Fitting a nanobody to the flagellar protein FlgN

A surface that mixes oily side chains with charged ones poses a chemical problem: a binder must cover the first without stranding the second away from water. The bacterial flagellar protein FlgN offers such a site, mostly helical, with leucines and isoleucines among arginines and glutamates.

Target sequence: MITTKKTAQDILQEELLKERIAVLTRASERLTQALDTLKGIEAGIDEDMALLKAQGESPEFFGPEYRHRAKLISGVNEKIDQFNTAREYAEVRMYYLIVTREALGLRRHQRIEEFYRIPPRKQRLVER

Starting nanobody: EVQLVESGGGLVQAGGSLRLSCVASGITLSDDFVAWYRQPPGNERDWVATILFTQPIYADSVKGRFTVSRDNAKNTLYLQMNSLEPEDTATYYCWDDLATIWGQGTLVTVSS

Computed backbone of the complex, before any changes:
């Protein structure tokens, strides 16, 4: 039997459901953006680490070259700090995604957490 | 590698019909929430239709004309579009609540 009449309560419930769908979509997009940001910072760290390894230890590291290498290490450590801050933000976005999913009755989150693994924190380089 | 691949778009006259497909690979389509969105030229992406668990839900602009369905054996989401209107012109995307990615979409152009 198909009913053709909606109550004011039915209309309100449908509108709330549509709003929750919109919120879920935004939450998912924000998590994806946060993870992309992490990938971008990590790639920059990897590039700088390759530069440091290629530079190696040189007989000219006393004086100006030591200062240049120290500046490079400091720059990598700034990116590591940025990575760890962005990681904390991604954890917050994951939490919000789970909350918005539960508002729609979506209670199974194992695939989300397994599929979108947030990378571990990075340790700063030791200056020498 | 997770991918959602949309197909079935094309040029159609107003009043015509099209059936869109979205095939998921690298992931099983969610049993809980799958959706279609569309992006008209020069505009933001709009929600079109969802299957929430077993319940199809439609945007007001497409209700009665569009039907969303799925075939789990083929890992595929469908959108049957009837009585097409020029304002239905858009790139259509499928979306899975677990994958949280967008494919390339499939272009639908409805001429008057």

All structures and outcomes here are computed, with predicted complexes and their interface scores standing in for measurements. Numbering runs sequentially along each chain, without an antibody numbering scheme. Mutations are always in the nanobody, and each design is built on and compared with the current lead, initially the starting sequence.

1. Problem: L52 in CDR2 grazes target L17, L104 and L106. What does L52E do? Solution: It ranks far lower, and no reliable complex emerges. A carboxylate among leucines probably gives up water without gaining a partner.

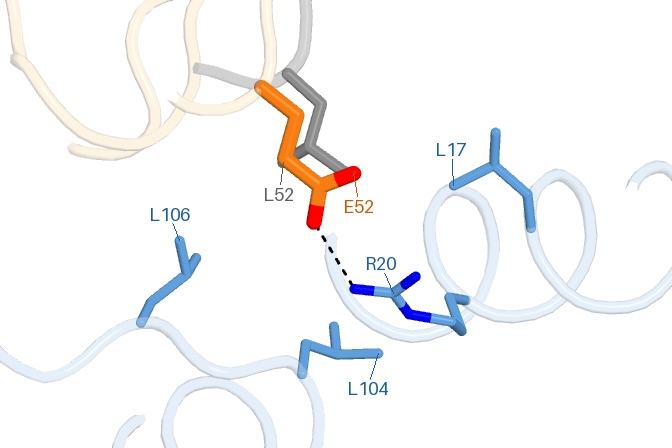
L52E near target L17, R20, L104 and L106, with the old side chain gray, the new one orange and the target's residues blue. In every panel, a dashed line is a polar contact in that particular model; some don't hold up in repeat predictions, and the text doesn't count them.

2. Problem: F33 in CDR1 rests against target I21, L24 and L106. How does F33D fare? Solution: It is predicted to be strongly deleterious, leaving the binding mode uncertain. Aspartate is likely too short and too polar to cover this oily patch.

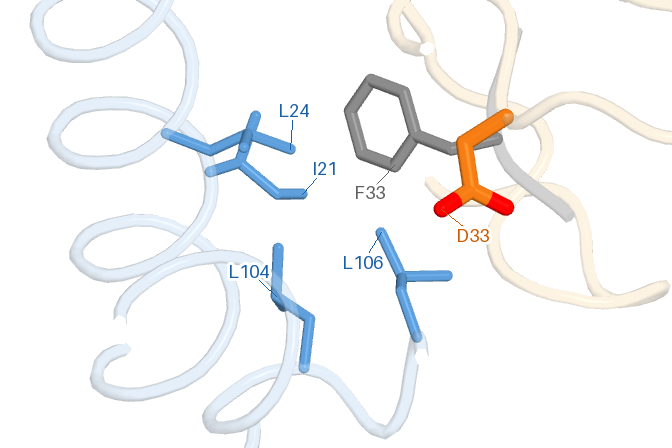
F33D, overlaid on the earlier pose, with target I21, L24, L104 and L106.

3. Problem: D97 in CDR3 forms a salt bridge with target R101. What follows from D97L? Solution: The design is inferior by the score. Leucine lies against target L24 and R101, but the charge pair is gone, as is the bridge from binder D32 to target R108. The added packing apparently cannot compensate.

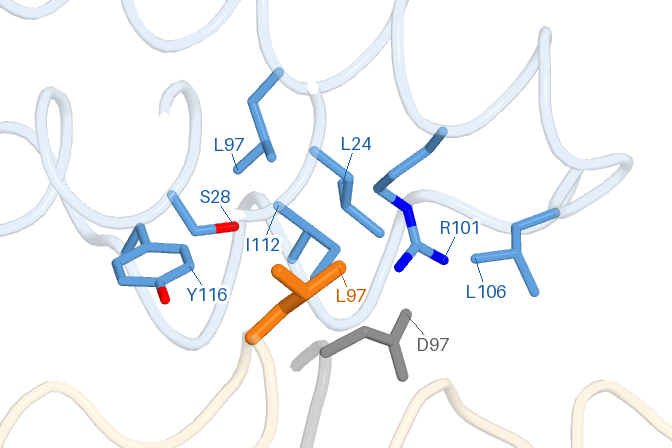
D97L with target L24, R101, L106 and I112.

4. Problem: I57 in CDR2 contacts target L17, while L98 in CDR3 leans on target R111 and I112. What do I57L and L98D do together? Solution: The pair ranks higher and becomes the current lead. The nanobody shifts, L57 reaches target E14, L17 and I21, and D98 makes a salt bridge with target R108 and a backbone hydrogen bond to R111. Binder T50 and L52 also settle against the target, though other packing is lost. An acid plausibly suits these arginines, but either mutation could account for the gain.

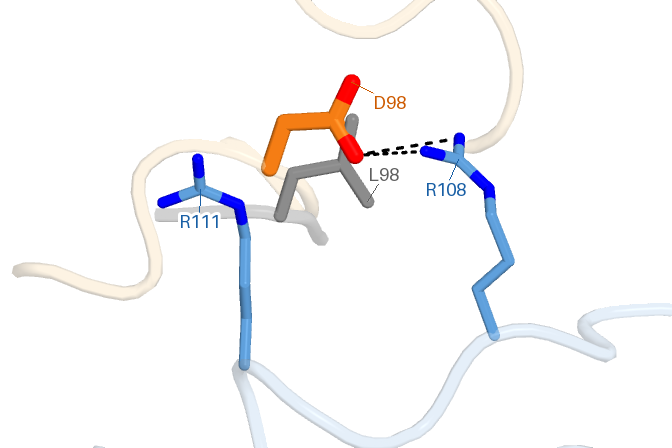
L98D with target R108 and R111, the old binder overlaid on the new pose.

5. Problem: I27 in CDR1 skims target R111, and D97 pairs with target R101. How do I27L and D97S compare? Solution: They rank lower. L27 remains marginal, while S97 has a backbone hydrogen bond to R101 in place of the salt bridge. The missing charge is the likelier cause.

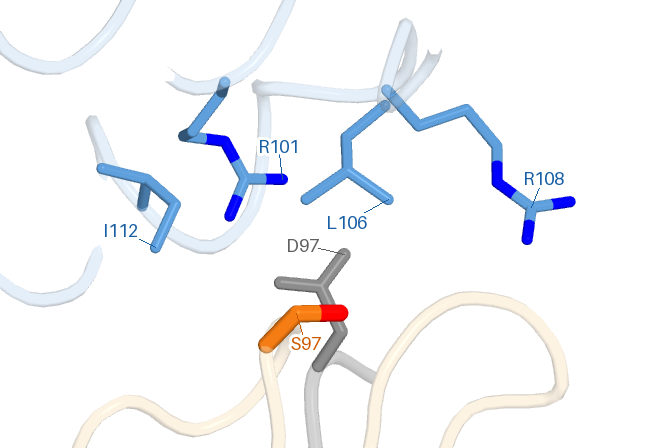
D97S with target R101, L106, R108 and I112.

6. Problem: In CDR2, Q55 brushes target E14 and L17, and Y58 brushes target K18. What comes of Q55N with Y58F? Solution: The pair is predicted to be neutral and is not kept. Both new residues stay at the fringe, where conservative changes probably matter little.

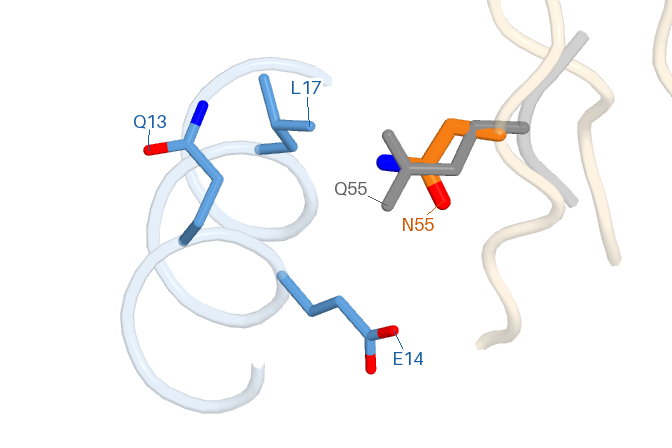
Q55N with target Q13, E14 and L17.

7. Problem: D97 holds its salt bridge to target R101 in the current lead. What does D97S do alone? Solution: It is inferior by the score. Again a backbone hydrogen bond replaces the bridge, and the pose moves, with binder L57 leaving target I21. Serine is enough to lower the rank without I27L, which points to the value of the charge.

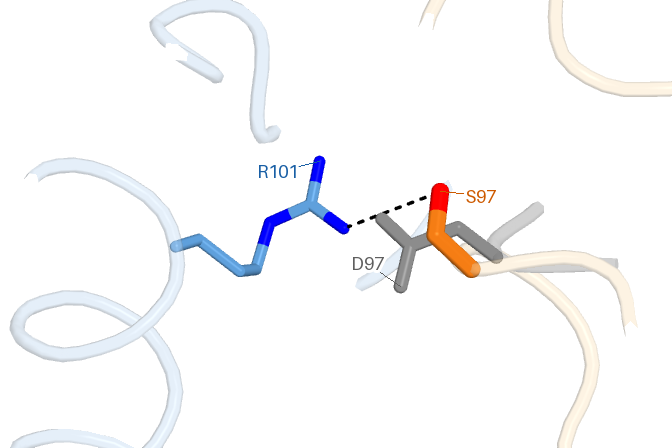
D97S with target R101, the old binder overlaid on the new pose.

8. Problem: L52 now nestles against target L17 and L104. How does L52W perform? Solution: It ranks far lower, with no dependable placement on the target. Tryptophan is hydrophobic, but its large, rigid rings probably do not fit the space.

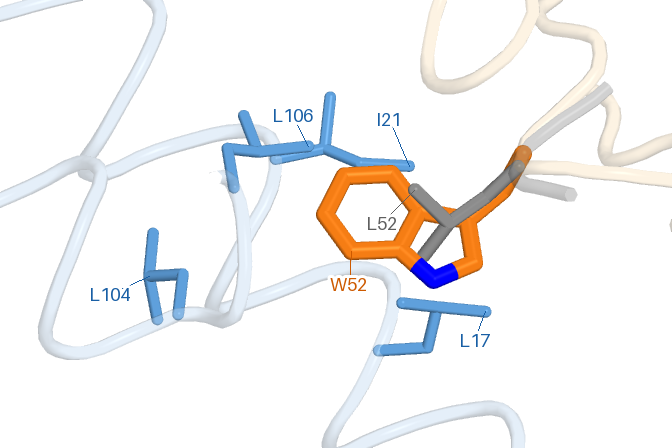
L52W with target L17, I21, L104 and L106.

9. Problem: In CDR2, T50 touches target I21, and L57 spans target E14, L17 and I21. What is the effect of T50Y plus L57M? Solution: The prediction is strongly deleterious. Y50 still meets I21, but M57 trades L17 and I21 for target K18. Binder L52 loses target L104, and binder K63 loses its salt bridge to target E14. Tyrosine may crowd its neighbours, though its effect cannot be separated from methionine's.

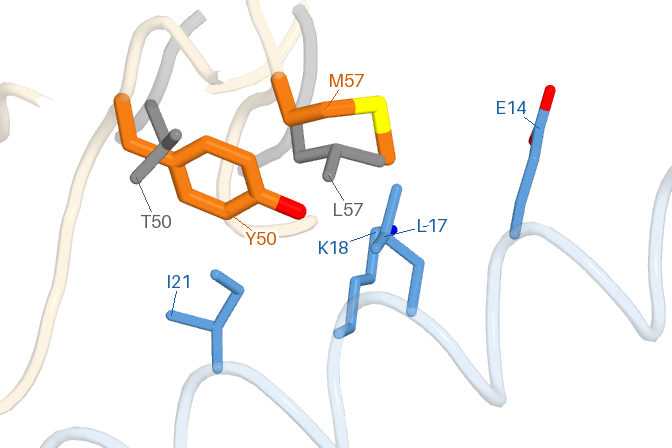
T50Y and L57M with target E14, L17, K18 and I21.

10. Problem: Y58 lies at the edge of target K18, and D97 bridges to target R101. Where do Y58W and D97L rank? Solution: Lower than the current lead. W58 remains peripheral, and binder L97 rests on target R101 and L106. As in design 3, hydrophobic contact seems a poor exchange for the charge pair.

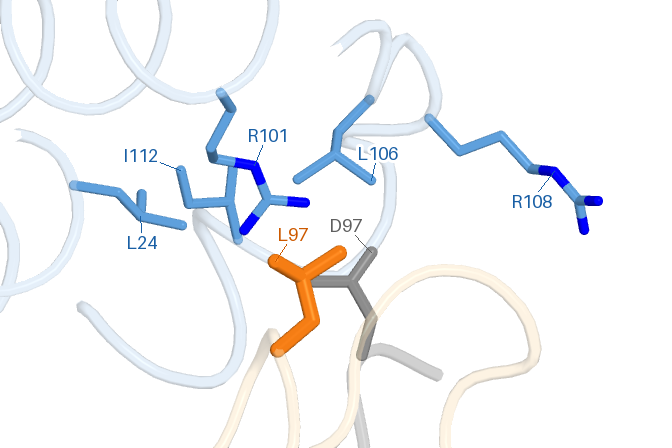
D97L with target L24, R101, L106 and R108.

11. Problem: T100 in CDR3 sits against target R111, I112 and F115, while Y58 grazes target K18. What happens with Y58F and T100R? Solution: This design is inferior by the score. R100 contacts target I112 and F115 and hydrogen-bonds to Y116, but brings positive charge near target R101. Repulsion is a reasonable suspect, since F58 stays marginal and was part of a neutral pair earlier.

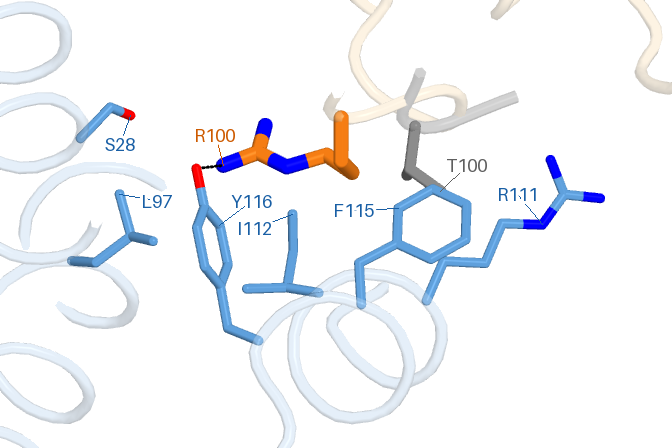
T100R with target R111, I112, F115 and Y116.

12. Problem: L52 contacts target L17 and L104, and D97 pairs with target R101. How do L52M and D97Q fare? Solution: Together they rank far lower. The pose shifts, M52 keeps only L17, and Q97 lies against target R101 and L106 without a salt bridge. Binder T50 and L57 both leave target I21. Either mutation may contribute.

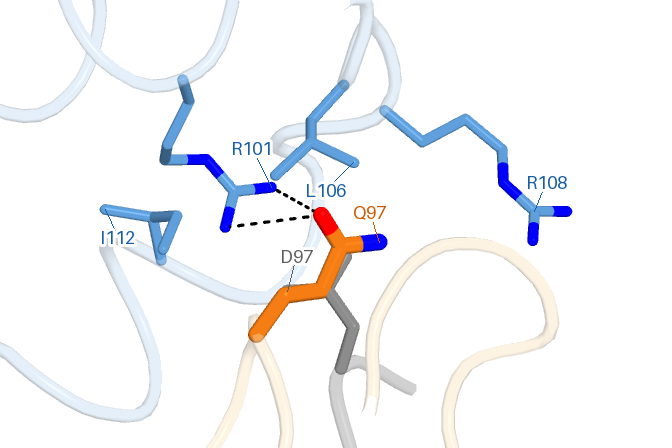
D97Q with target R101, L106, R108 and I112.

13. Problem: T100 touches target R111, I112 and F115. What does T100A change? Solution: It is predicted to be beneficial and gives the new lead. Alanine keeps R111 and I112, while binder framework residue W102 now reaches F115. A smaller side chain may let the surfaces settle closer.

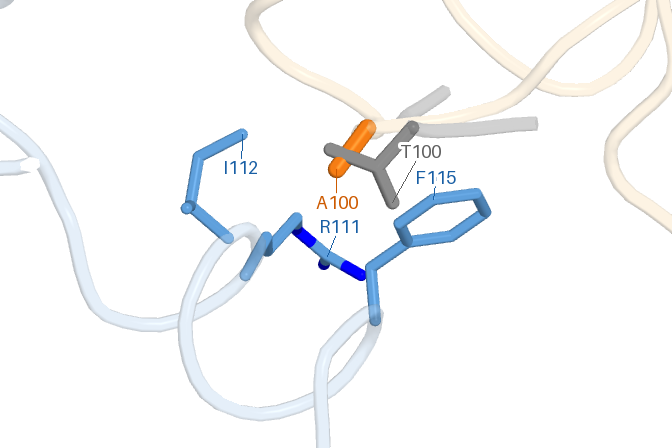
T100A with target R111, I112 and F115.

14. Problem: F33 now covers target L24 and L106. What is the verdict on F33M? Solution: The score is about level, so phenylalanine stays. Methionine covers the same leucines. Taken with F33D, this suggests that the position needs hydrophobic bulk but not necessarily a ring.

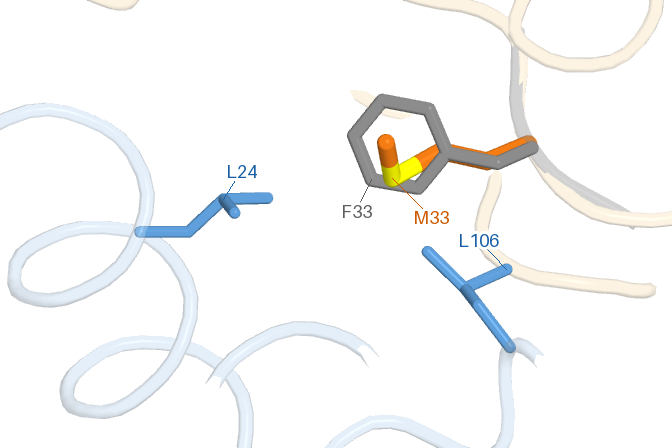
F33M with target L24 and L106.

15. Problem: D31 in CDR1 has no stable target contact, and Y58 only skims target K18. What do D31R and Y58E bring? Solution: The design is superior by the score and takes over as the current lead. R31 finds no steady partner, and E58 remains marginal. Elsewhere, binder A100 gains target F115 and binder L57 loses target I21. Longer-range electrostatics might help, but the contacts do not explain the result or single out either mutation.

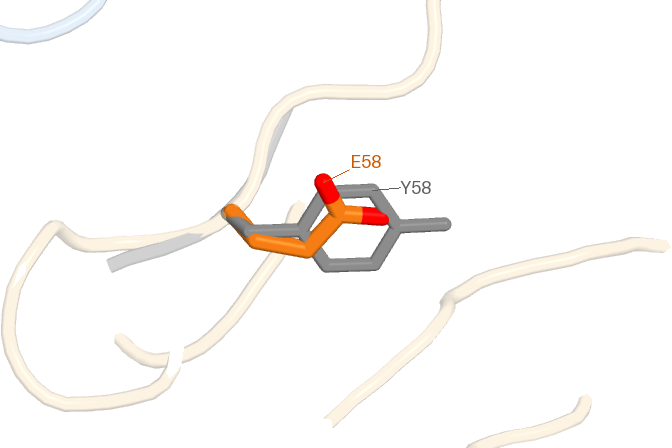
Y58E, with no target residue close enough to be drawn.

16. Problem: D32 in CDR1 forms a salt bridge with target R108, and L57 lies along target E14, L17 and K18. What results from D32N and L57D? Solution: They are predicted to be strongly deleterious, and no credible pose is found. One removes a paired charge and the other puts a charge on a packing surface, so both are suspects.

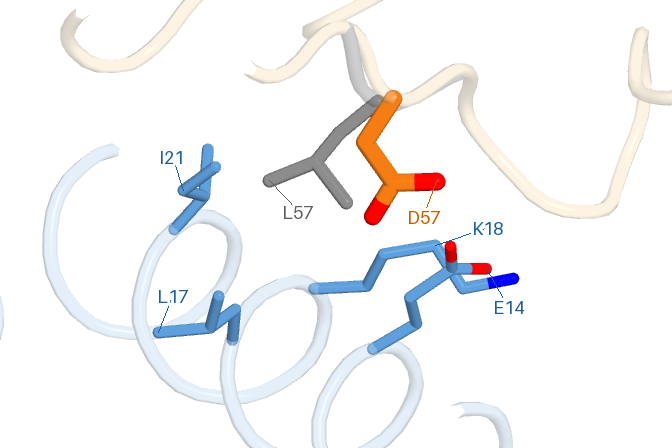
L57D, overlaid on the earlier pose, with target E14, L17, K18 and I21.

17. Problem: A100 fits against target R111, I112 and F115. How does A100F compare? Solution: It ranks lower. The ring keeps those contacts and adds target R101, but binder W95 loses I112 and binder W102 loses F115. Bulk here seems to displace useful neighbours, consistent with alanine outranking threonine.

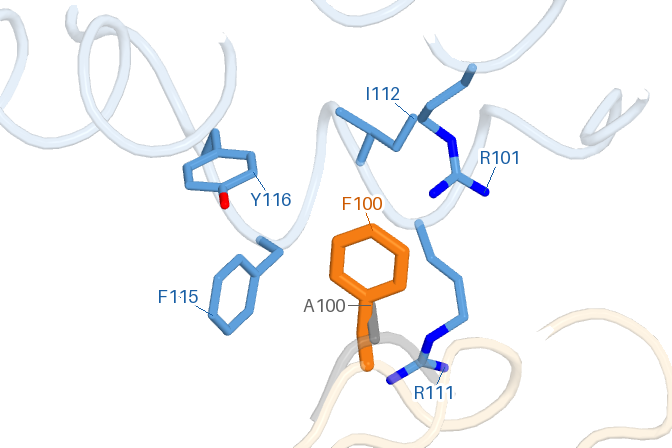
A100F with target R101, R111, I112 and F115.

18. Problem: L57 runs alongside target E14, L17 and K18. What does L57D do by itself? Solution: It is far inferior by the score, again without a trustworthy complex. Aspartate probably cannot cover L17 and may be repelled by E14. This mutation could account for design 16, leaving the effect of D32N unknown.

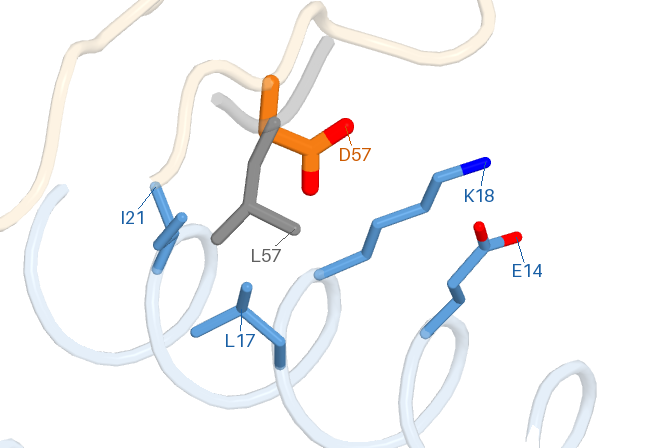
L57D with target E14, L17, K18 and I21.

The best overall is design 15, which carries D31R, I57L, Y58E, L98D and T100A. It ranks far higher than the start and has a confidently predicted interface.

Final nanobody: EVQLVESGGGLVQAGGSLRLSCVASGITLSRDFVAWYRQPPGNERDWVATILFTQPLEADSVKGRFTVSRDNAKNTLYLQMNSLEPEDTATYYCWDDDAAIWGQGTLVTVSS

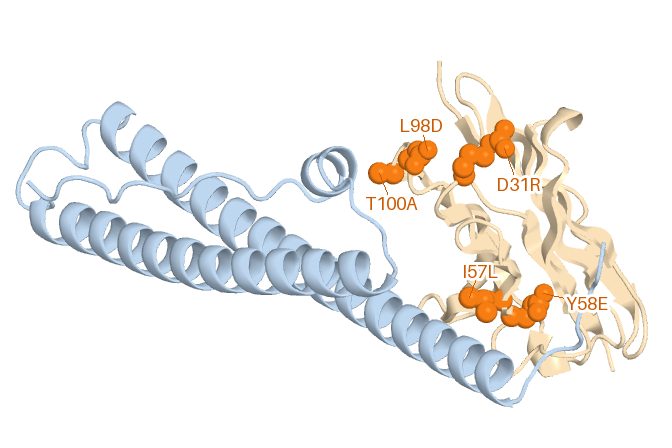
The final complex, with the target pale blue, the binder pale orange and side chains that differ from the start as orange spheres.

What does FlgN want from a binder? The predictions favor hydrophobic cover for its leucines: phenylalanine or methionine at binder position 33 over target L24 and L106, leucine at 52 against target L17 and L104, and leucine at 57 beside target L17. They also favor acids facing its arginines. Binder D97, paired with target R101, has the clearest support, since every design replacing it ranks lower. Binder D32 and D98 both pair with target R108 in the final model, though neither is tested alone.

At binder position 100, the models prefer a small residue, apparently leaving W95 and W102 room to reach the target's I112 and F115 patch. The changes to avoid are acids at binder positions 33, 52 and 57, large rings at 52 and 100, loss of the charge at 97, and probably positive charge near target R101.